The target is hydrogenase maturation factor HypA from a Chthoniobacterales bacterium.

Target sequence: MHEFSIASGLIEKLLDFAEKNPDKKLVEVRVAIGEFTQIEEEQLRFCYESIISEMPIAGSTLTIEAVLGKVACPHCSYSGPPKYWEGVISGTPIATLECPRCGKAARASEGEECAIRSVRYTQPNEITELTR

Starting minibinder sequence: GSRLKVYAYLDKENGILYVAYINKKGRPYLAVFEEGKRRRFPLKEGEFKEVIEKLKSLKTKKEKIEFLKKLVEEKENQ

Folding the sequences together gives this model.
Amino acid sequence: MHEFSIASGLIEKLLDFAEKNPDKKLVEVRVAIGEFTQIEEEQLRFCYESIISEMPIAGSTLTIEAVLGKVACPHCSYSGPPKYWEGVISGTPIATLECPRCGKAARASEGEECAIRSVRYTQPNEITELTR
Amino acid sequence: GSRLKVYAYLDKENGILYVAYINKKGRPYLAVFEEGKRRRFPLKEGEFKEVIEKLKSLKTKKEKIEFLKKLVEEKENQ
Repeated sequence: MHEFSIASGLIEKLLDFAEKNPDKKLVEVRVAIGEFTQIEEEQLRFCYESIISEMPIAGSTLTIEAVLGKVACPHCSYSGPPKYWEGVISGTPIATLECPRCGKAARASEGEECAIRSVRYTQPNEITELTR
Repeated sequence: GSRLKVYAYLDKENGILYVAYINKKGRPYLAVFEEGKRRRFPLKEGEFKEVIEKLKSLKTKKEKIEFLKKLVEEKENQ
């Protein structure tokens, strides 16, 4: 993964925003990251901060909103948290699209998010033109 | 007054982010980011404007990326 690729895509969009809005200083970007994406938050933040440190948007904060997984089973009508498997090596729980009630494939109803939810910016202070 | 000037294009297939920008001190650069590697090339006086005008004249993102890739190759060979 792909945290580098995700960060690069976010940055491409944010730099396009910055180019189109040169009067605004980006302060914060809020992104939703779903549990089923398997994106590691600390790695994503590291990639983001590392890349932007040399750019005009340096100093902006990446705020990550974790979205817990939720499944809906078309077979038994279960709706709720997913089944988790323990990571064999890491021990970190892995959210799956398996229905915890009937064991069949379920649909993600939440937890696949990977998108900007909002941006926060400030406009530069007004610069009064002095004609002399 | 002074405007933030930055242009970025992601070559998604190869995982390479190209960025042409003017830094906080007003100096223009072409930066190239890929996993585990970054390169930065200063641009000469007037070159930033020429690069941006070329990018704006190209119709597709694929064409813009190909132009930037060639420009990086030229910078590396000089």

Every structure and outcome here comes from computation, with nothing measured in an assay.

The first mutant combines Y21V, F33D and K61D, and the predicted effect, judged against the starting design, is a reduction in binding. In the starting binder, Tyr21 lies against target Glu54, Phe33 meets target Phe4, Ile51 and Met55, and Lys61 forms a salt bridge with target Glu12. The mutant cannot be placed reliably, so its contacts are unknown. One aspartate among hydrophobic groups and another facing a glutamate could both be costly. The start remains the running best.

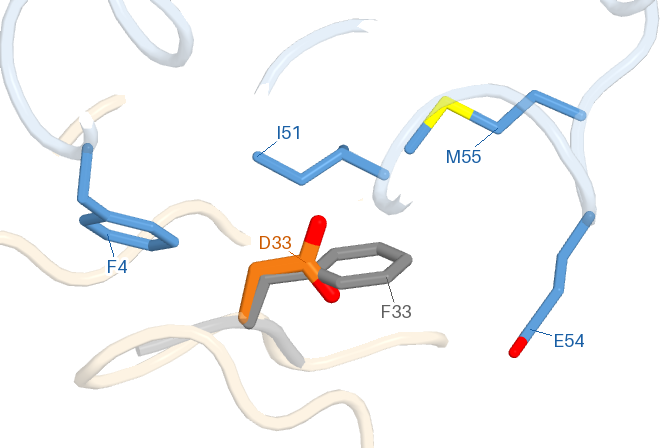
F33D laid onto the earlier pose near target Phe4, Ile51, Glu54 and Met55, with the old side chain gray, the new one orange and target residues blue. Throughout, dashed lines are the polar contacts of just the one model drawn; the text counts only contacts that most of the models share.

From what the model says, R3Q, G15Y and E34W together likely diminish binding. Binder Arg3 has no steady partner, while Gly15 and Glu34 only graze target Phe4. Two large rings might crowd that edge, though no dependable arrangement emerges to show it.

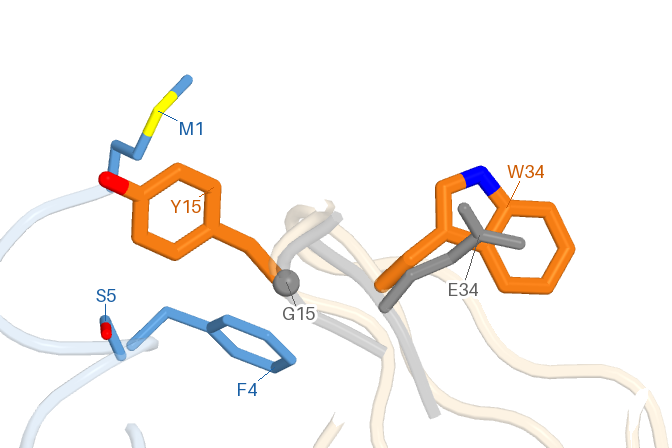
G15Y and E34W beside target Met1, Phe4 and Ser5.

L17A is predicted to weaken binding. Binder Leu17, on the second strand, rests against Ser8 in a target helix. The mutant's placement is uncertain, but alanine is probably too short to fill the space between strand and helix.

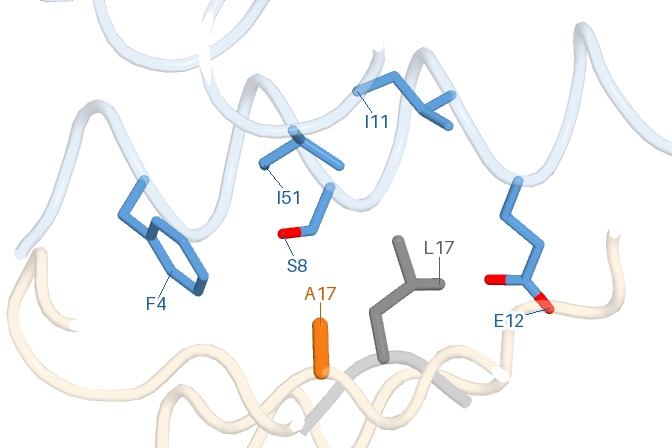
L17A with target Phe4, Ser8, Ile11, Glu12 and Ile51.

Following V19S, the target is expected to be bound worse than by the running best. Binder Val19, also on the second strand, touches target Leu15 and Met55. Serine's contacts are unresolved, but a small polar group plausibly suits these greasy neighbors poorly, since burying a hydroxyl without a partner costs energy.

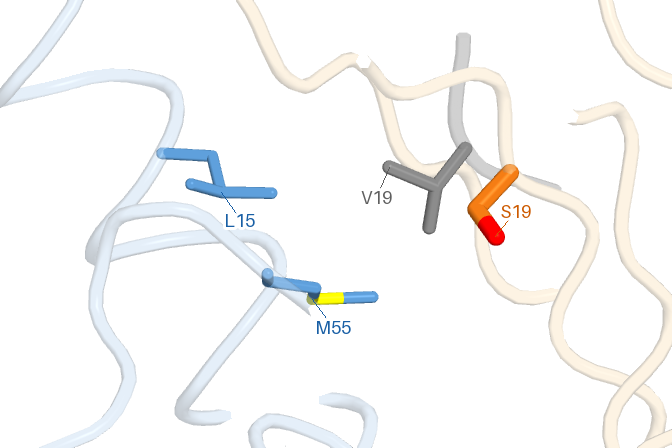
V19S with target Leu15 and Met55.

Within the binder, the K61Y swap decreases predicted affinity. Lys61 reaches from the binder's second helix to pair with target Glu12. No reliable complex is found with tyrosine, which is neutral and cannot form that salt bridge, so the positive charge appears useful here.

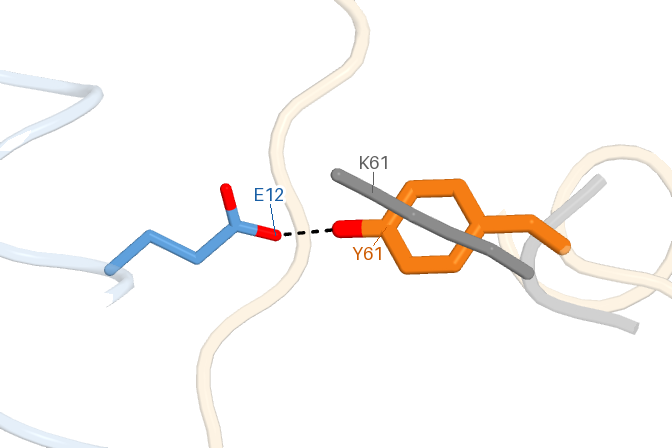
K61Y with target Glu12.

The computed effect of V6A, E34G and K61L, judged against the running best, is a reduction in binding. Binder Val6 sits in a loop against target Leu15 and Pro56, and alanine offers them less surface. The mutant, whose position is unsettled, also gives up the charge facing target Glu12 and the side chain that skims target Phe4. Any of these losses could contribute.

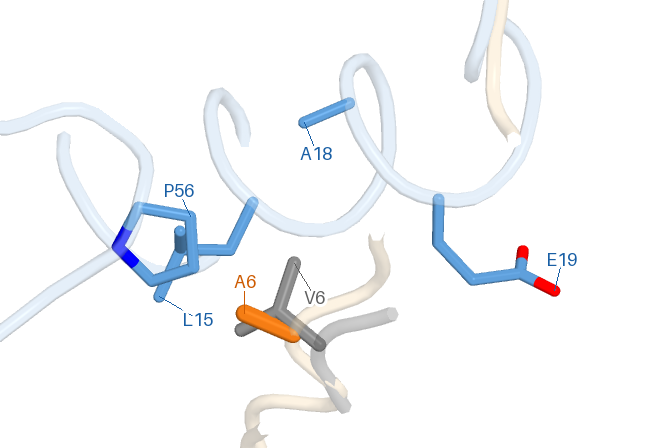
V6A laid onto the earlier pose, with target Leu15, Ala18, Glu19 and Pro56.

According to the model, Y21R likely diminishes binding. Binder Tyr21, on the second strand, leans on target Glu54. Arginine could in principle pair with that glutamate, yet no convincing fit appears. The ring's packing may matter more here than an opposite charge.

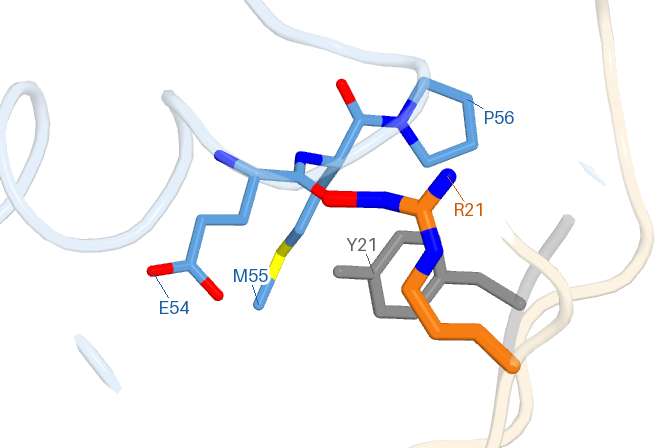
Y21R with target Glu54, Met55 and Pro56.

R3K, Y9F and L17I together weaken modelled binding. Of these binder positions, only Leu17 has a firm contact, with target Ser8, while Tyr9 just brushes target Glu12. Isoleucine branches nearer the backbone than leucine and may fit differently, but without a trustworthy structure the cause stays open.

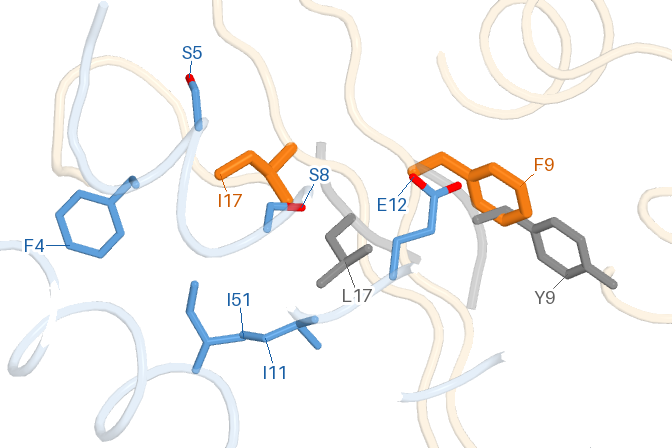
L17I and Y9F among target residues including Ser8, Ile11 and Glu12.

Following R3V, L10R, E34Q and R40S, the target is predicted to be held less well than by the running best. Binder Leu10, on the first strand, contacts target Ser8 and Glu12 and makes a backbone hydrogen bond to the latter. The other three positions touch the target lightly at most. Losing Leu10's nonpolar packing is a reasonable suspect, although the new contacts cannot be established.

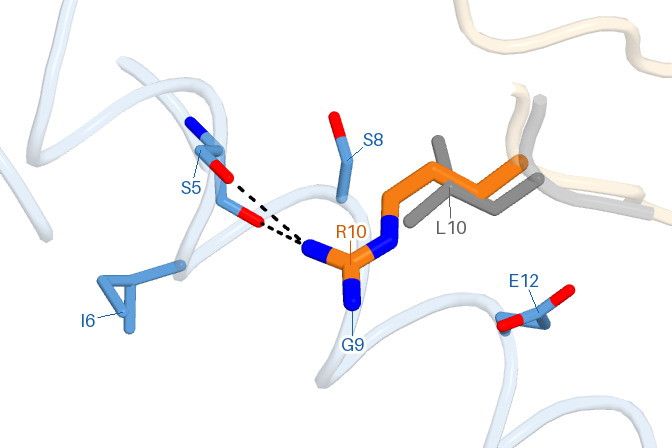
L10R with target Ser5, Ile6, Ser8, Gly9 and Glu12.

Within the binder, the combination of R3K, V19S, Y21V and I22Q decreases computed affinity. It repeats V19S, already unfavorable alone, and removes the ring beside target Glu54, while binder Ile22 had hardly reached target Pro56. The mutant has no clear placement, and poorer packing along its second strand is a likely reason.

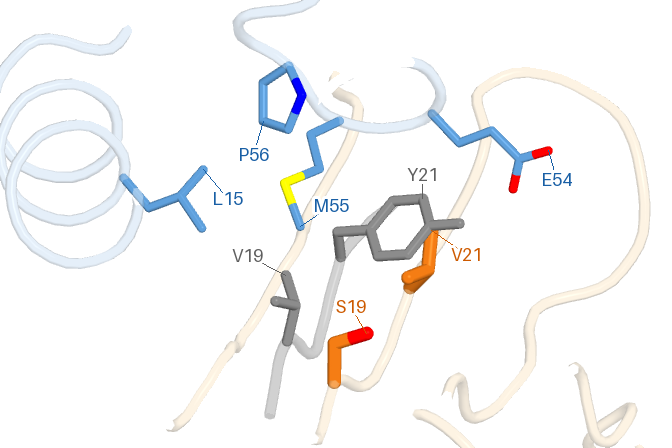
Y21V and V19S with target Leu15, Glu54, Met55 and Pro56.

The predicted effect of V72G, judged against the running best, is an improvement in binding. Position 72 lies in the binder's second helix, and neither valine nor glycine makes a steady target contact, so its contacts do not explain the gain. This mutant becomes the running best. In its modelled complex, binder Glu35 hydrogen bonds to the backbone of target Met1, and binder Arg38 forms a salt bridge with target Glu54.

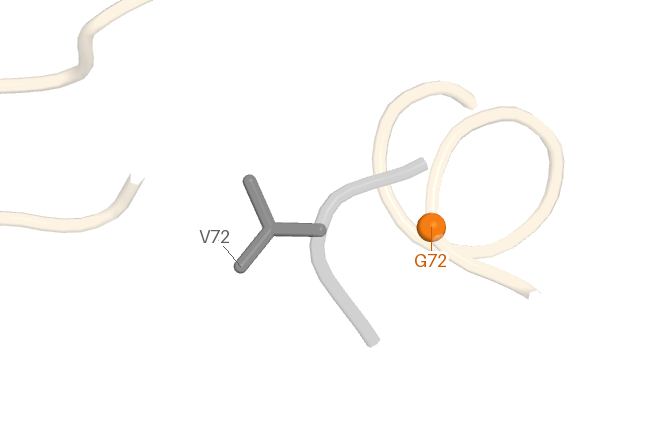
V72G, with the old binder laid onto the new pose and no target residue close enough to draw.

From what the model says, adding S2N, L4N and E35P likely diminishes binding greatly. All three sit in binder loops. Ser2 has no steady partner, Leu4 rests on target Pro56, and Glu35 lies against target Met1 and Phe4. Proline could remove Glu35's hydrogen bond and restrict the loop, but no reliable structure confirms this, and the swaps are not separated.

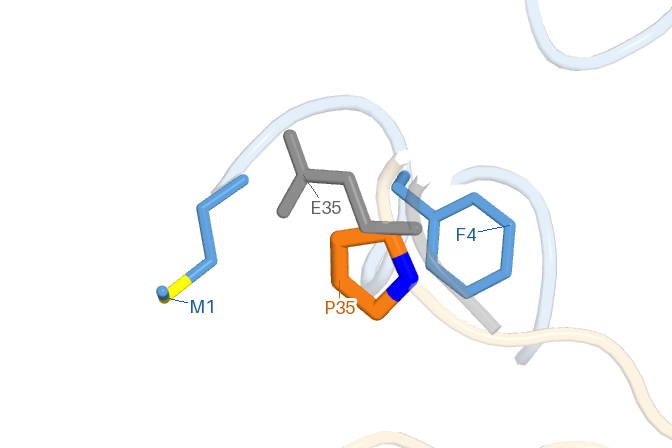
E35P with target Met1 and Phe4.

G15F, E34R and R38H are predicted to weaken binding. Binder Gly15 and Glu34 merely skim target Phe4, whereas Arg38, on the fourth strand, pairs with target Glu54. Histidine is shorter and mostly neutral, so it probably loses that salt bridge, and a ring at position 15 may add crowding. How the mutant would sit is unclear.

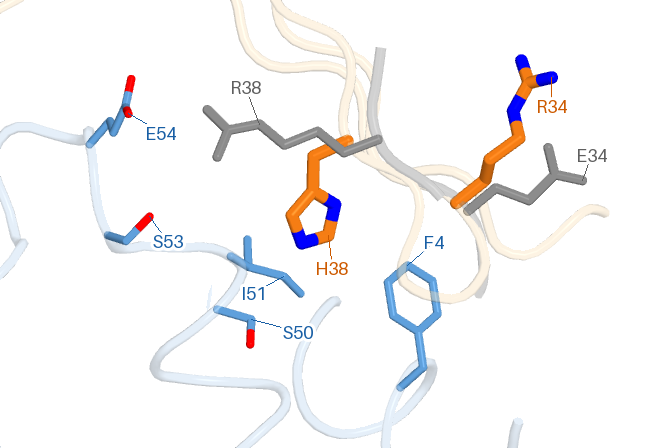
R38H and E34R with target Phe4, Ser50, Ile51, Ser53 and Glu54.

Following V6L, L10I and F33M, the target is expected to be bound far worse than by the running best. Binder Val6 had met target Leu15 and Glu19, Leu10 target Ser8 and Glu12, and Phe33 target Phe4, Ile51 and Met55. All three positions stay hydrophobic, yet no secure fit is found, which suggests that shape matters as well as greasiness.

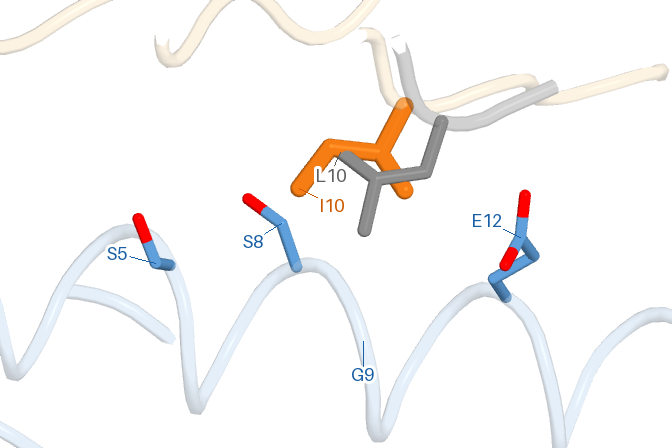
L10I with target Ser5, Ser8, Gly9 and Glu12.

Within the binder, V6A alone decreases predicted affinity. Valine touches target Leu15 and Glu19, while alanine touches target Pro56 instead. Valine's two methyl groups seem to give this loop its reach to the target helix.

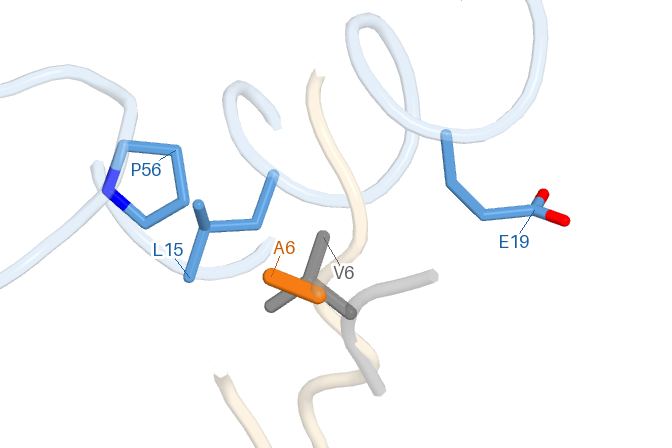
V6A with target Leu15, Glu19 and Pro56.

The modelled effect of E35P alone, judged against the running best, is a reduction in binding. Binder Glu35's hydrogen bond to target Met1 and its packing with target Met1 and Phe4 give way to an undetermined interface. The drop is smaller than when S2N and L4N accompanied it, so proline probably explains only part of that earlier loss.

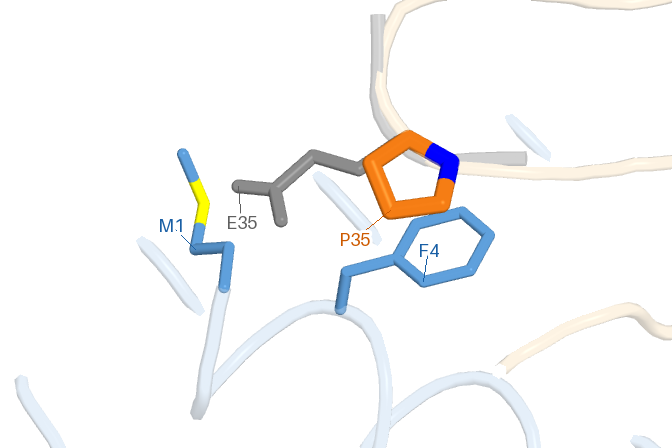
E35P beside target Met1 and Phe4.

By the model's account, R3K, L4K, A8L and Y9F likely diminish binding sharply. Binder Ala8, on the first strand, fits against target Glu12 and Leu15, and binder Leu4 against target Pro56; the other two make only glancing contact. Leucine may be too large for position 8, though the mutant's geometry is unresolved and no swap is isolated.

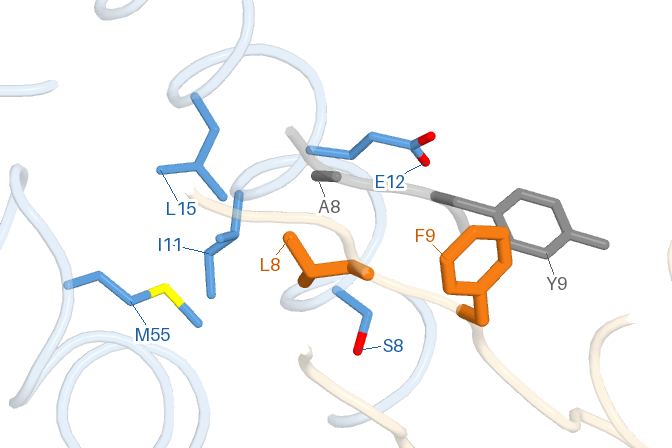
A8L and Y9F with target Ser8, Ile11, Glu12, Leu15 and Met55.

L4N, L10F, Y29K and F33A together are predicted to strengthen binding greatly. Binder Phe10 keeps leucine's contacts with target Ser8 and Glu12, including the backbone hydrogen bond, and extends to target Ser5. Binder Ala33 retains target Phe4 but lets go of Ile51 and Met55. Binder Asn4 meets target Pro22 in place of Pro56, and Lys29, like the tyrosine before it, has no steady contact.

Elsewhere, binder Tyr21 gains target Met55, and binder Arg40 hydrogen bonds to the backbone of target Ile51 and lies against target Glu54, which loses its salt bridge to binder Arg38. A flat ring may suit the small serines of the target helix, and a smaller residue at 33 may let the sheet settle differently, but no single swap can take the credit. All four join V72G in the running best.

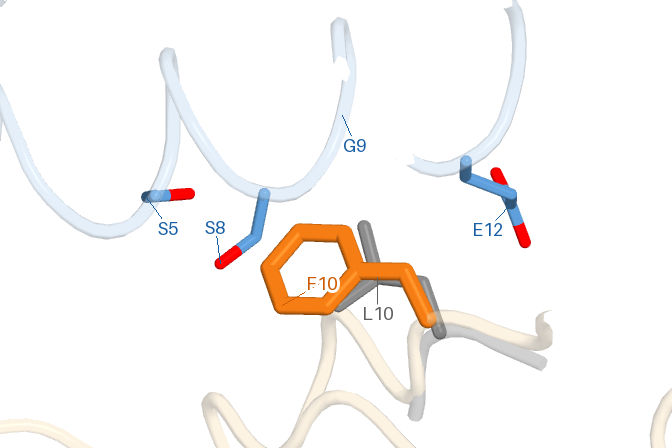
L10F with target Ser5, Ser8, Gly9 and Glu12.

Following S2N, R38I and E53R, the target is expected to be bound better than by the running best. Binder Arg38 had been hydrogen bonding to target Ser50 and touching Ile51, and Ile38 now packs against both. Binder Arg40 gains a hydrogen bond to the backbone of target Ser50, while binder Tyr21 loses target Pro56. Binder positions 2 and 53 have no steady contact before or after. Nonpolar packing at 38 is thus a plausible cause, though untested alone, and all three swaps are kept.

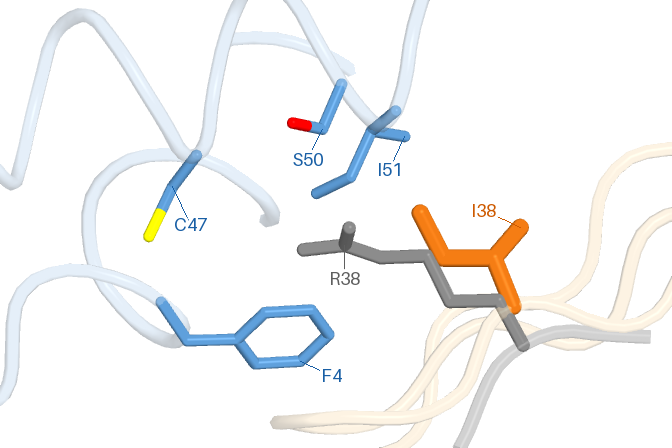
R38I with target Phe4, Cys47, Ser50 and Ile51.

The overall best design carries S2N, L4N, L10F, Y29K, F33A, R38I, E53R and V72G. Its interface is modelled with confidence, and it is predicted to bind far better than the start.

Final sequence: GNRNKVYAYFDKENGILYVAYINKKGRPKLAVAEEGKIRRFPLKEGEFKEVIRKLKSLKTKKEKIEFLKKLGEEKENQ

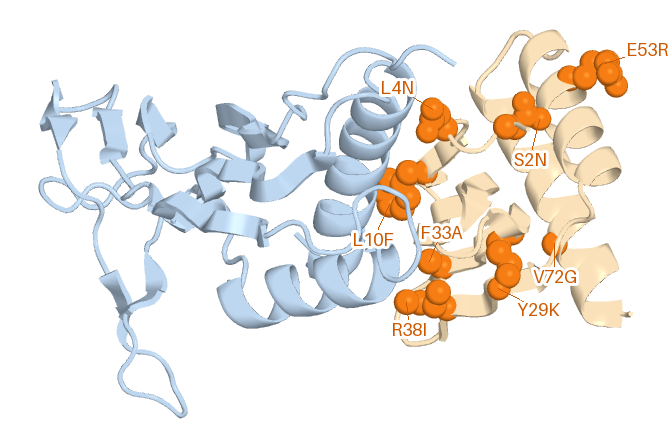
The whole final complex, with the target pale blue, the binder pale orange and side chains that differ from the start as orange spheres.

For this target, the predictions favor well-fitted nonpolar side chains along the helix running from target Phe4 to Glu19. On the binder, that means valine at 6 and 19 against target Leu15, leucine at 17 against target Ser8 and Ile11, alanine at 8, and phenylalanine at 10 across target Ser5, Ser8 and Glu12. Binder Lys61 supplies a positive partner for target Glu12, and binder Glu35 holds the target's amino end, with a hydrogen bond to His2 in the final design. Binder Ala33 suffices beside target Phe4 in the company of the other kept swaps.

Along target Ser50 to Met55, the predictions favor mixed packing and polar contacts. Binder Tyr21 lies against target Glu54 and Met55 and hydrogen bonds to the glutamate, which also pairs with binder Lys29 in the final complex. Binder Ile38 covers target Ser50 and Ile51, and binder Arg40 bonds to the target backbone at Ser50 and Ser53.

Single swaps give the clearest guidance on what to avoid in the binder: shrinking 6 or 17 to alanine, or placing serine at 19, arginine at 21, proline at 35 or tyrosine at 61. The preferences at 8, 10, 29, 33, 38 and 40 rest on combined swaps and modelled contacts, so they are less certain and may depend on one another.